# Editing a nanobody against succinate dehydrogenase assembly factor 2

Target, succinate dehydrogenase assembly factor 2 from Rhodocyclales (possibly one domain of it): MSALLESVKWRSRRGLLELDLVFTRFYAARQESLKQADLEELQDLLVCDDHELWAMLNGSKQCDNPHWKRMVAMIRETCISPDSANECQQKG

Starting nanobody (VHH): QVQLQESGGGLVQAGGSLRLSCAASGNTHGISREGWYRQAPGKEREFVAGIAGGETFYADSVKGRFTISRDNAKNTVYLQMNSLKPEDTAVYYCAAGLYGRSGFYWGQGTQVTVSS

Predicted starting complex, target first:
């Protein structure tokens, strides 16, 4: 569990500011509640290239991949919603 | 293309130290994250440590004993391994991920053997 969590956190560091902020906020809010299946879905999602990943997370592209859809929704609910985004920014 | 070359592996007694190096060459300007994995005989490759943007990540089994660092001028990542245990015996692989891409480039591996 913890080795997988650390590796997905590292793989989430893409070097693109918007993505790095989204994932930092996501793990700050959710990492203690993530189960093995969530981490495996994250690992799968993270094979997606940065432009497509950011487009799905910011809402400019609909996620049609059934293997990624749940995790994209979870990240968007946590980090892209107005309440979650405001909370994360206020703590920075 | 990015090429990764590991070095610094070898035989060491338990409690000893080794420093692994991973030198990157080729189109290295886009490297955004580097890390180390290891694979012991009969086991799957497992995450050891990673570095990205100055932030470091460690598997629980090595936290406090291993330190990952980067020399930007040399395009080289280091894994300082202290307080080595026989359980650390494995082939250690360097990995580098590029900005804008999801995949990793991998080195060929360097053997670390820790004797009791």
């Amino acid at each position: 569990m913890s080795a997988l969590l650390e590796s997905v956190k590292w793989r989430s560091r893409r070097g693109l500011l918007e993505l790095d902020l989204v994932f930092t906020r996501f793990y700050a809010a959710r990492q203690e509640s993530l189960k093995q299946a969530d981490l495996e879905e994250l690992q799968d999602l993270l094979v997606c290239d940065d432009h497509e990943l950011w487009a799905m997370l910011n809402g400019s592209k609909q996620c049609d991949n059934p293997h990624w859809k749940r995790m994209v929704a979870m990240i968007r609910e946590t980090c892209i919603s107005p309440d979650s985004a405001n909370e994360c920014q206020q703590k920075g | 293309q990015v090429q990764l070359q590991e070095s610094g592996g070898g035989l060491v007694q338990a409690g000893g130290s080794l420093r692994l190096s991973c030198a990157a060459s080729g189109n290295t300007h886009g490297i955004s994250r580097e890390g180390w994995y290891r694979q012991a005989p009969g086991k799957e490759r497992e995450f050891v440590a990673g570095i990205a943007g100055g932030e470091t990540f460690y598997a629980d089994s090595v936290k406090g004993r291993f330190t990952i660092s980067r020399d930007n001028a040399k395009n080289t990542v280091y894994l300082q391994m202290n307080s080595l245990k026989p359980e650390d015996t494995a082939v250690y692989y360097c990995a580098a991920g590029l900005y804008g891409r999801s995949g990793f480039y991998w080195g060929q591996g360097t053997q670390v053997t820790v004797s009791s």

The site takes in a helix near the target's N-terminus (including S2, E6, S7, K9, W10 and R11), the loop after it (R13 to L16), and a second stretch from V47 to D50. In the starting design, the binder's R33, Y37, F47, F57 and F104 gather around target W10, and the backbones of binder E34 and I51 hydrogen-bond to it. CDR1 and CDR2 meet the target's R13 and R14, while CDR3 reaches G15, L16 and the second stretch.

All structures and binding effects here are computed, not measured, and may be mistaken. Residues are numbered sequentially along each chain, with no antibody numbering scheme. Each design is compared with the parent, meaning the best sequence up to that point.

## Design 1: E55->D

E55->D, in CDR2, ranks about level with the parent. The binder's E55 forms a salt bridge with target R13, and the shorter aspartate keeps that bridge while resting against the arginine. Elsewhere, binder D60 trades a hydrogen bond to target S2 for contact with M1. Either acid appears able to reach R13, and the parent keeps E55.

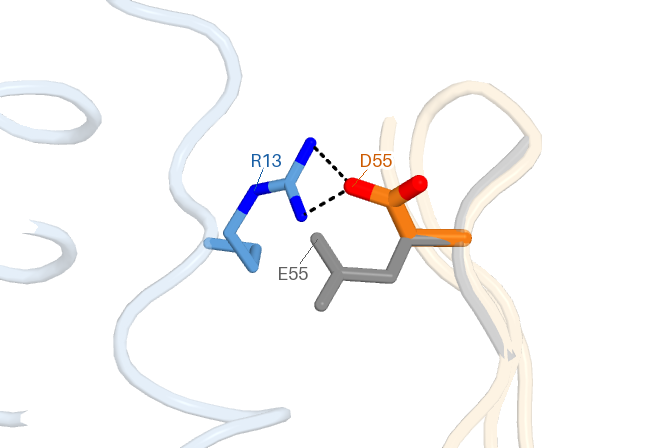
E55->D beside target R13, with the old side chain in gray, the new one in orange and target residues in blue. Dashes in these pictures mark polar contacts in a single prediction; the discussion ignores those that don't recur across predictions.

## Design 2: E55->Q

Predicted binding is essentially unchanged by E55->Q. Glutamine is about the size of glutamate but has no charge, so the salt bridge disappears and the side chain only grazes target R13. Together with the aspartate result, this suggests that the bridge contributes little, as is common when water competes for both charges. The edit is not kept.

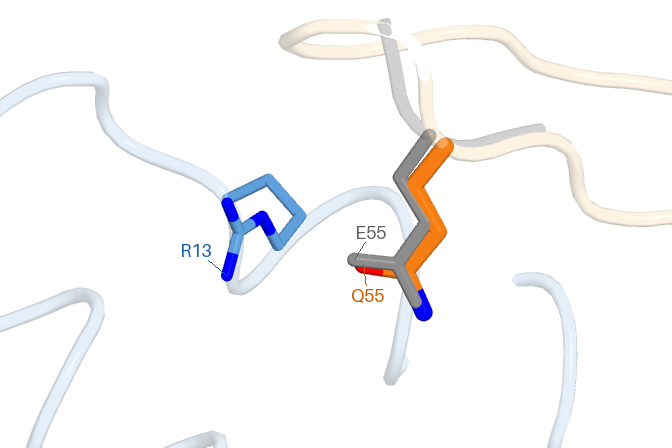
E55->Q shown with target R13.

## Design 3: S32->T

S32->T, in CDR1, is predicted to improve binding. The binder's serine hydrogen-bonds to the backbone of target R14, whereas threonine lies against R14 and G15 without that bond. Binder S102 also loses its contact with target C48.

Threonine adds a methyl group and branches close to the backbone. It may fit this target loop more snugly, or it may steady CDR1 itself. T32 is carried forward into the new parent.

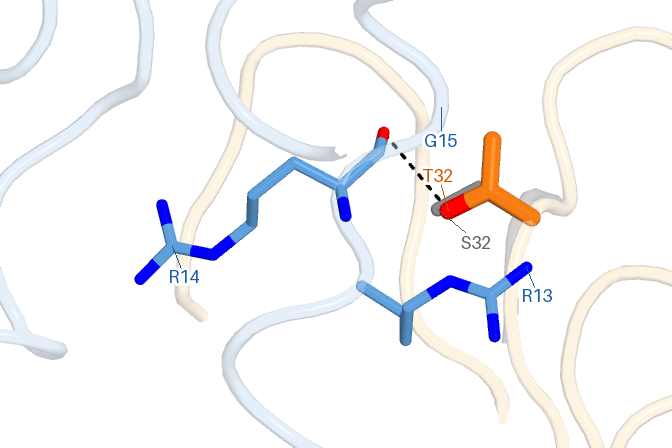
S32->T next to target R13, R14 and G15.

## Design 4: R33->N

With R33->N in CDR1, the design ranks lower. The binder's R33 leans on target W10 and places its positive charge near target R14. Asparagine removes that like-charge pairing, still touches W10, and hydrogen-bonds to the backbone of W10 and R13. Farther away, binder D60 gains contact with target M1, while binder G100 loses its backbone-to-backbone bond with target D50.

The local changes look attractive, yet the outcome does not follow them. Arginine's long side chain may cover W10 in a way that a short amide cannot. R33 stays.

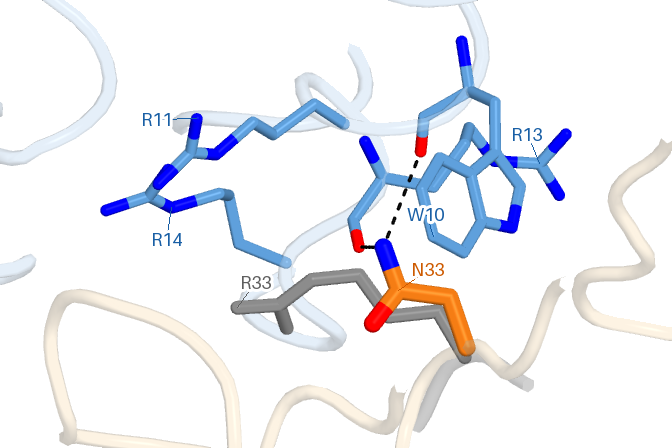
R33->N among target W10, R11, R13 and R14.

## Design 5: G100->N

G100->N, in CDR3, is predicted to impair binding. The binder's glycine uses its backbone to hydrogen-bond with target D50, including a bond to that residue's own backbone. Asparagine keeps one kind of backbone bond to D50 but loses the backbone-to-backbone pairing, and its side chain touches and hydrogen-bonds to target H51. Next door, binder Y99 comes away from target G15 and L16.

A side chain here seems to shift the loop, giving up established contacts for new ones worth less. The parent retains G100.

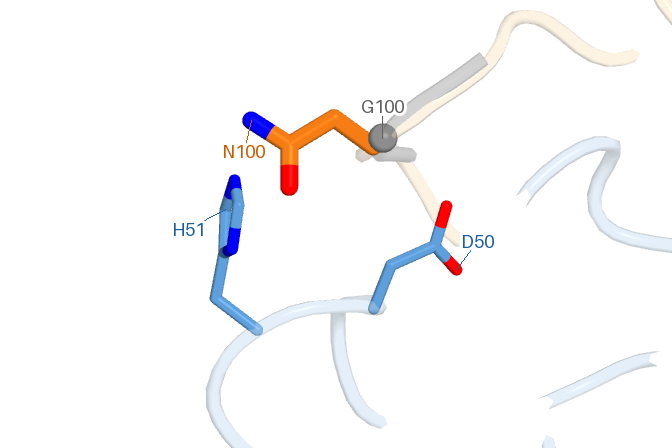
G100->N alongside target D50 and H51.

## Design 6: R33->E

R33->E ranks far below the parent. An acid might seem a natural partner for the target's nearby arginines, but the complex can no longer be modelled reliably, so there are no new contacts to interpret. As with asparagine, removing the like charge near target R14 evidently fails to make up for whatever the binder's arginine supplies. The edit is dropped.

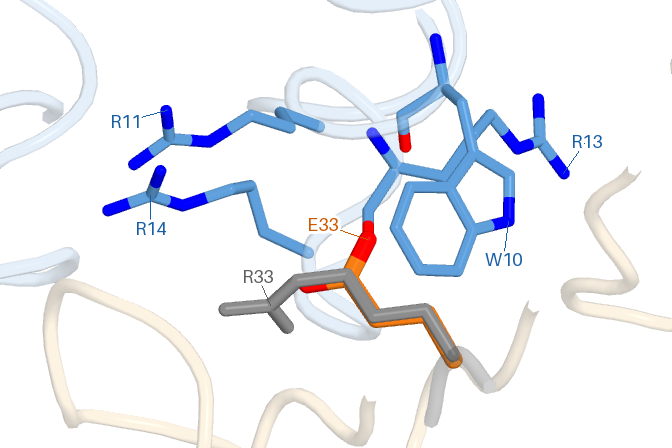
R33->E shown with target W10, R11, R13 and R14.

## Design 7: R33->S

R33->S is predicted to diminish binding sharply. Serine still touches target W10, but several other contacts loosen. Binder T32 leaves target R14, G100 loses its backbone pairing with target D50, and S102 loses its backbone bond to target D49 while gaining one to R11.

Amide, acid and small hydroxyl replacements all fare worse than arginine. All are shorter and none is positive, so reach, charge or both could be what helps seat the binder. R33 remains in the parent.

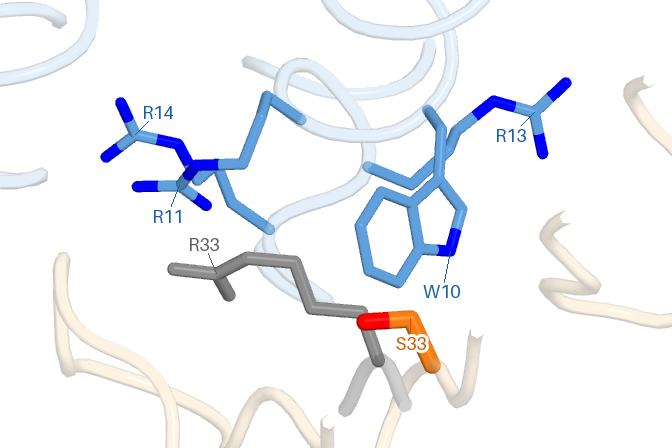
R33->S in the vicinity of target W10, R11, R13 and R14.

## Design 8: F57->Q

F57->Q, in CDR2, makes no appreciable difference to predicted binding. The binder's phenylalanine lies against target K9 and W10, and glutamine keeps only the W10 contact. Binder R33 gains contact with target R14 and a bond to the R13 backbone, and D60 bonds to the backbone of target M1. Against these gains, binder T32 leaves target R14, F47 leaves target E6, and the E34 backbone loses its bond to W10.

The changes may roughly cancel, and an aromatic ring does not appear essential here. F57 is retained.

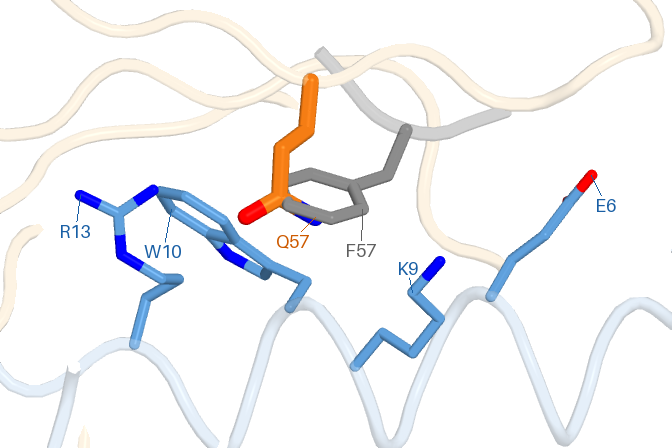
F57->Q near target E6, K9, W10 and R13.

## Design 9: G50->A

The G50->A design, edited in CDR2, is predicted to bind much more weakly. The binder's glycine makes only glancing contact with target W10, and with alanine no dependable arrangement of the complex emerges.

A residue with little contact can still matter for the room it leaves. Binder G50 sits beside I51, whose backbone bonds to W10, and even a methyl group may crowd the tryptophan or disturb the local backbone. The glycine stays.

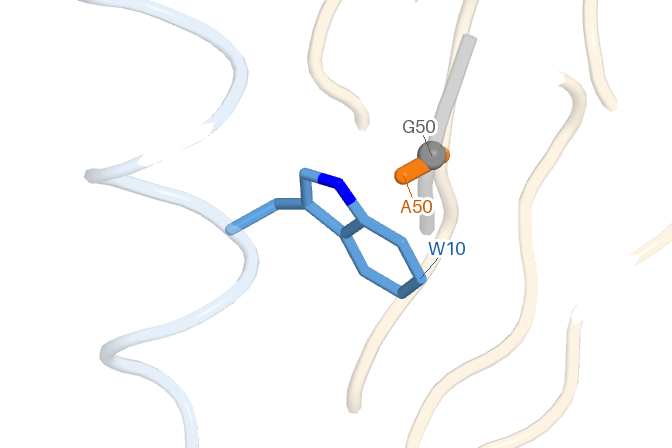
G50->A beside target W10.

## Design 10: E34->Y

E34->Y, in CDR1, ranks below the parent. The binder's E34 meets target W10 through a backbone hydrogen bond, and tyrosine keeps that bond without adding any contact through its ring. The contacts do not explain the decline. Lost negative charge near an arginine-rich target loop is one possibility, and awkward bulk within the binder is another. The edit is set aside.

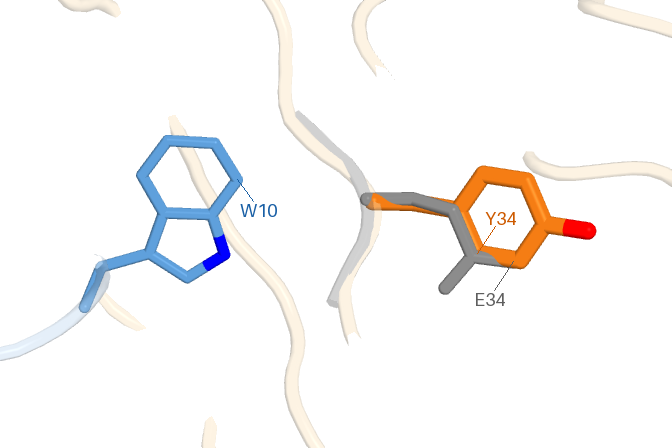
E34->Y shown with target W10.

## Design 11: G50->Q

G50->Q is predicted to impair binding severely. Where the binder's glycine just brushes target W10, the much larger glutamine leaves the placement of the binder uncertain. A small nonpolar side chain and a longer polar one have similar effects, which points to a need for empty space or for glycine's backbone freedom. The parent is unchanged.

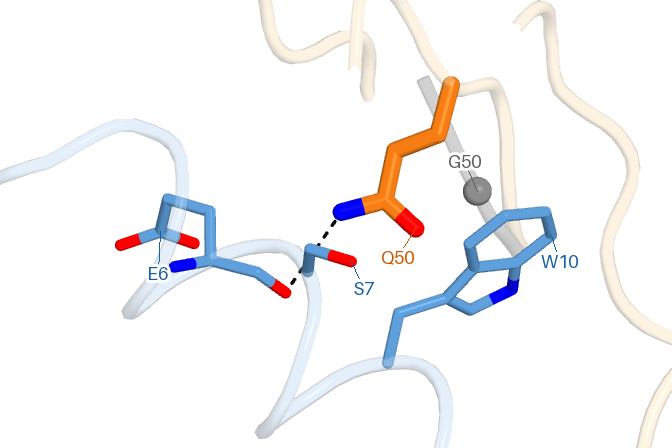
G50->Q with target E6, S7 and W10.

## Design 12: E34->W

The E34->W design is predicted to bind more weakly. Its backbone bond to target W10 survives, but the new ring finds no target contact. The neighbouring binder R33 gains contact with target R11 and a bond to the R13 backbone, while binder G100 loses its backbone pairing with target D50.

Both aromatic replacements remove a charge and add bulk that the target does not appear to use, and either effect could be the cost. E34 is kept.

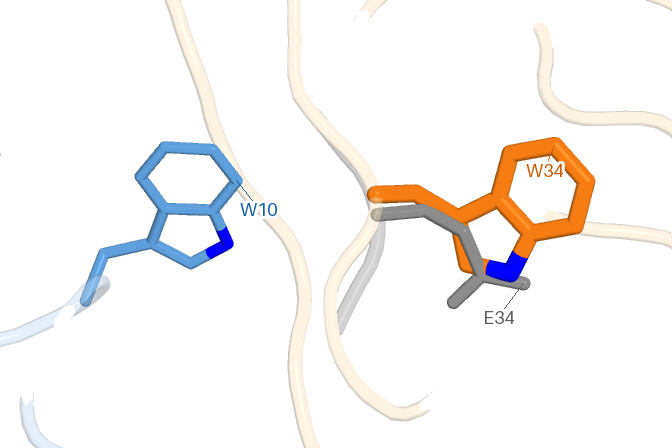
E34->W next to target W10.

## Design 13: F57->M

F57->M ranks much lower than the parent. Methionine touches target K9 and W10, just as the binder's phenylalanine does. However, the binder loses backbone hydrogen bonds from I51 to target W10, from Y58 to target E6, and between G100 and target D50. Binder Y37 gains a bond to target R11.

The losses suggest that CDR2 sits less well along the target helix. Since glutamine is tolerated, neither the missing ring nor added flexibility is a sufficient reason, and why methionine differs is unclear. F57 stays.

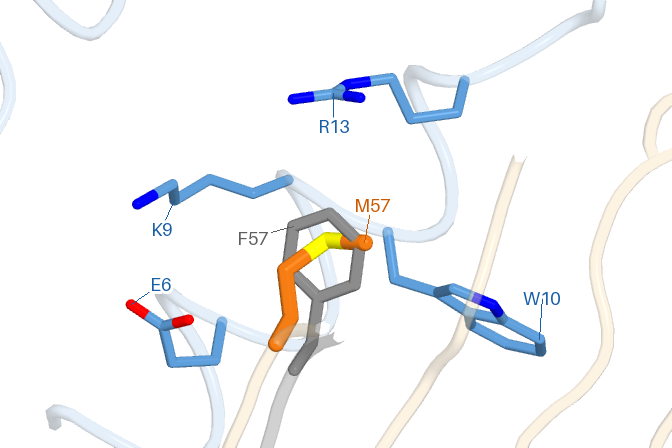
F57->M among target E6, K9, W10 and R13.

## Design 14: G97->I

G97->I, in CDR3, is predicted to boost binding. The binder's glycine has no consistent contact with the target, whereas isoleucine reaches W10. Binder R33 now lies against target R11 and bonds to its backbone, and F57 gains contact with target R13. Binder T32 leaves target R14, and the G100–D50 backbone pairing and the S102 backbone bond to target D49 are lost.

The branched hydrocarbon probably fills a gap beside the tryptophan and buries more of its ring. That appears to outweigh the lost hydrogen bonds, and it shows that losing the D50 pairing need not sink a design. I97 joins T32 in the parent.

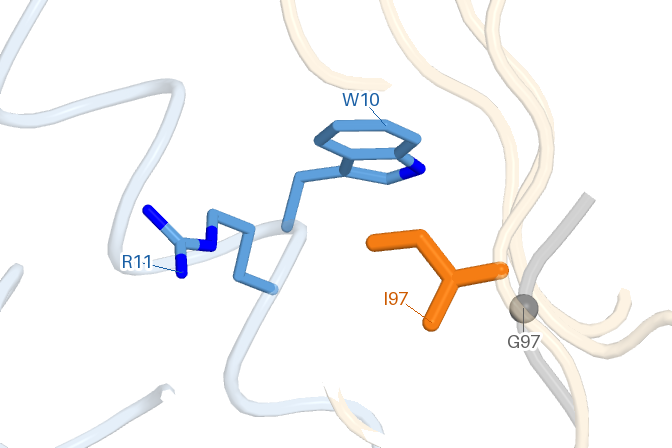
G97->I beside target W10 and R11.

## Design 15: S102->G

With S102->G in CDR3, the nanobody is predicted to bind more tightly. The binder's serine touches target V47 and hydrogen-bonds to its backbone. Glycine gives up both interactions and forms a backbone bond to target D49. Binder G100 recovers its backbone pairing with target D50, R101 forms a salt bridge with D49, and D60 bonds to target S2.

Removing the side chain plausibly lets CDR3 settle against the two target aspartates, restoring bonds that lapsed when I97 arrived. G102 is carried forward.

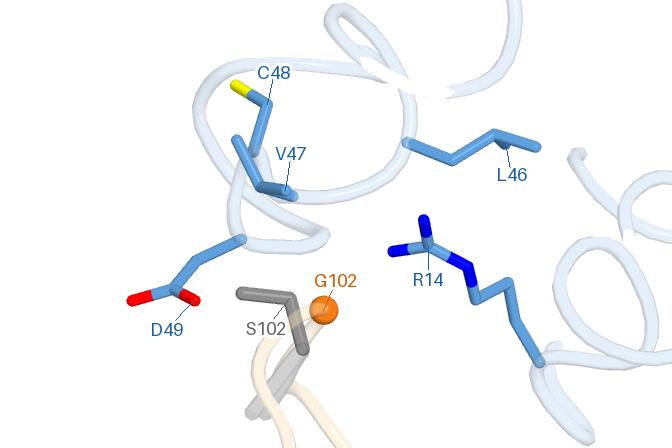
S102->G with target R14, L46, V47, C48 and D49.

## Design 16: A95->V

A95->V, at the base of CDR3, leaves the ranking about where it was. The binder's alanine scarcely reaches target W10, and valine makes fuller contact with it. The extra bulk fits but brings no predicted benefit, perhaps because the tryptophan is already well enclosed. The parent keeps A95.

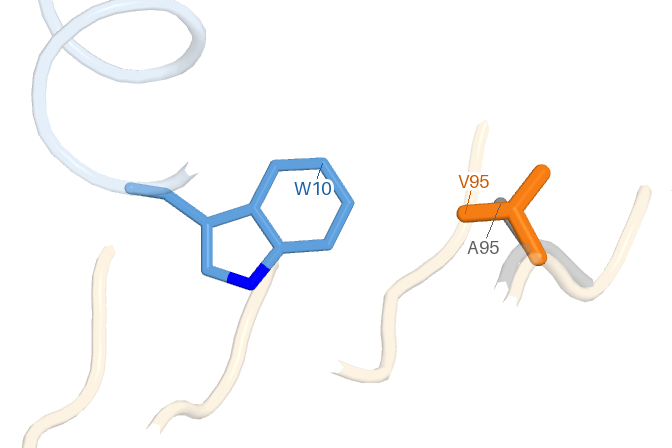
A95->V next to target W10.

## The resulting design

The best design overall is design 15, carrying S32->T/G97->I/S102->G. It ranks far above the starting nanobody, and its interface is predicted with confidence.

Final sequence: QVQLQESGGGLVQAGGSLRLSCAASGNTHGITREGWYRQAPGKEREFVAGIAGGETFYADSVKGRFTISRDNAKNTVYLQMNSLKPEDTAVYYCAAILYGRGGFYWGQGTQVTVSS

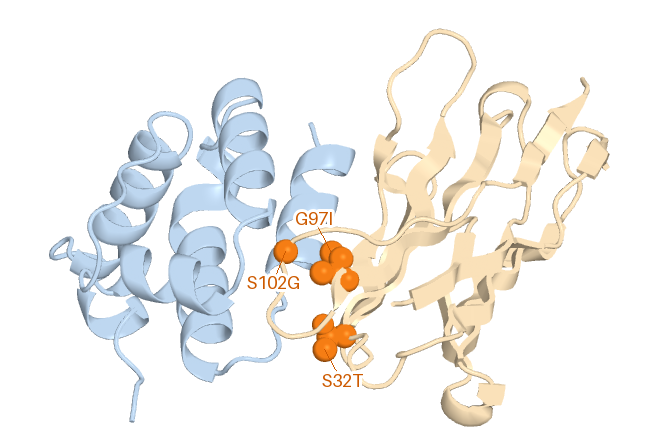
The whole final complex, with the target in pale blue, the binder in pale orange and the side chains that differ from the start as orange spheres.

## What this target wants from a binder

The predictions favor a close-fitting pocket around target W10. Binder Y37, F47, F57, I97 and F104 supply aromatic and aliphatic walls, and the backbones of E34 and I51 supply hydrogen bonds. A branched hydrophobic side chain helps at position 97, while enlarging position 95 to valine adds nothing evident. Position 50 is best left as glycine.

In CDR1, the predictions favor arginine at 33, where it spans target W10, R11 and R14 and bonds to the backbone of R11 and R13, despite the nearby positive charges. Threonine is preferred to serine at 32, although it has no steady target contact in the final model. In CDR3, glycines at 100 and 102 appear to let the backbone meet target D50 and D49, with the positive R101 pairing with D49 and Y99 resting on target G15.

Binder position 55 accepts either acid or glutamine, and position 57 accepts glutamine as well as phenylalanine. The changes to avoid, on these predictions, are a side chain at 50, shorter neutral or acidic residues at 33, large aromatics in place of E34, methionine at 57 and asparagine at 100.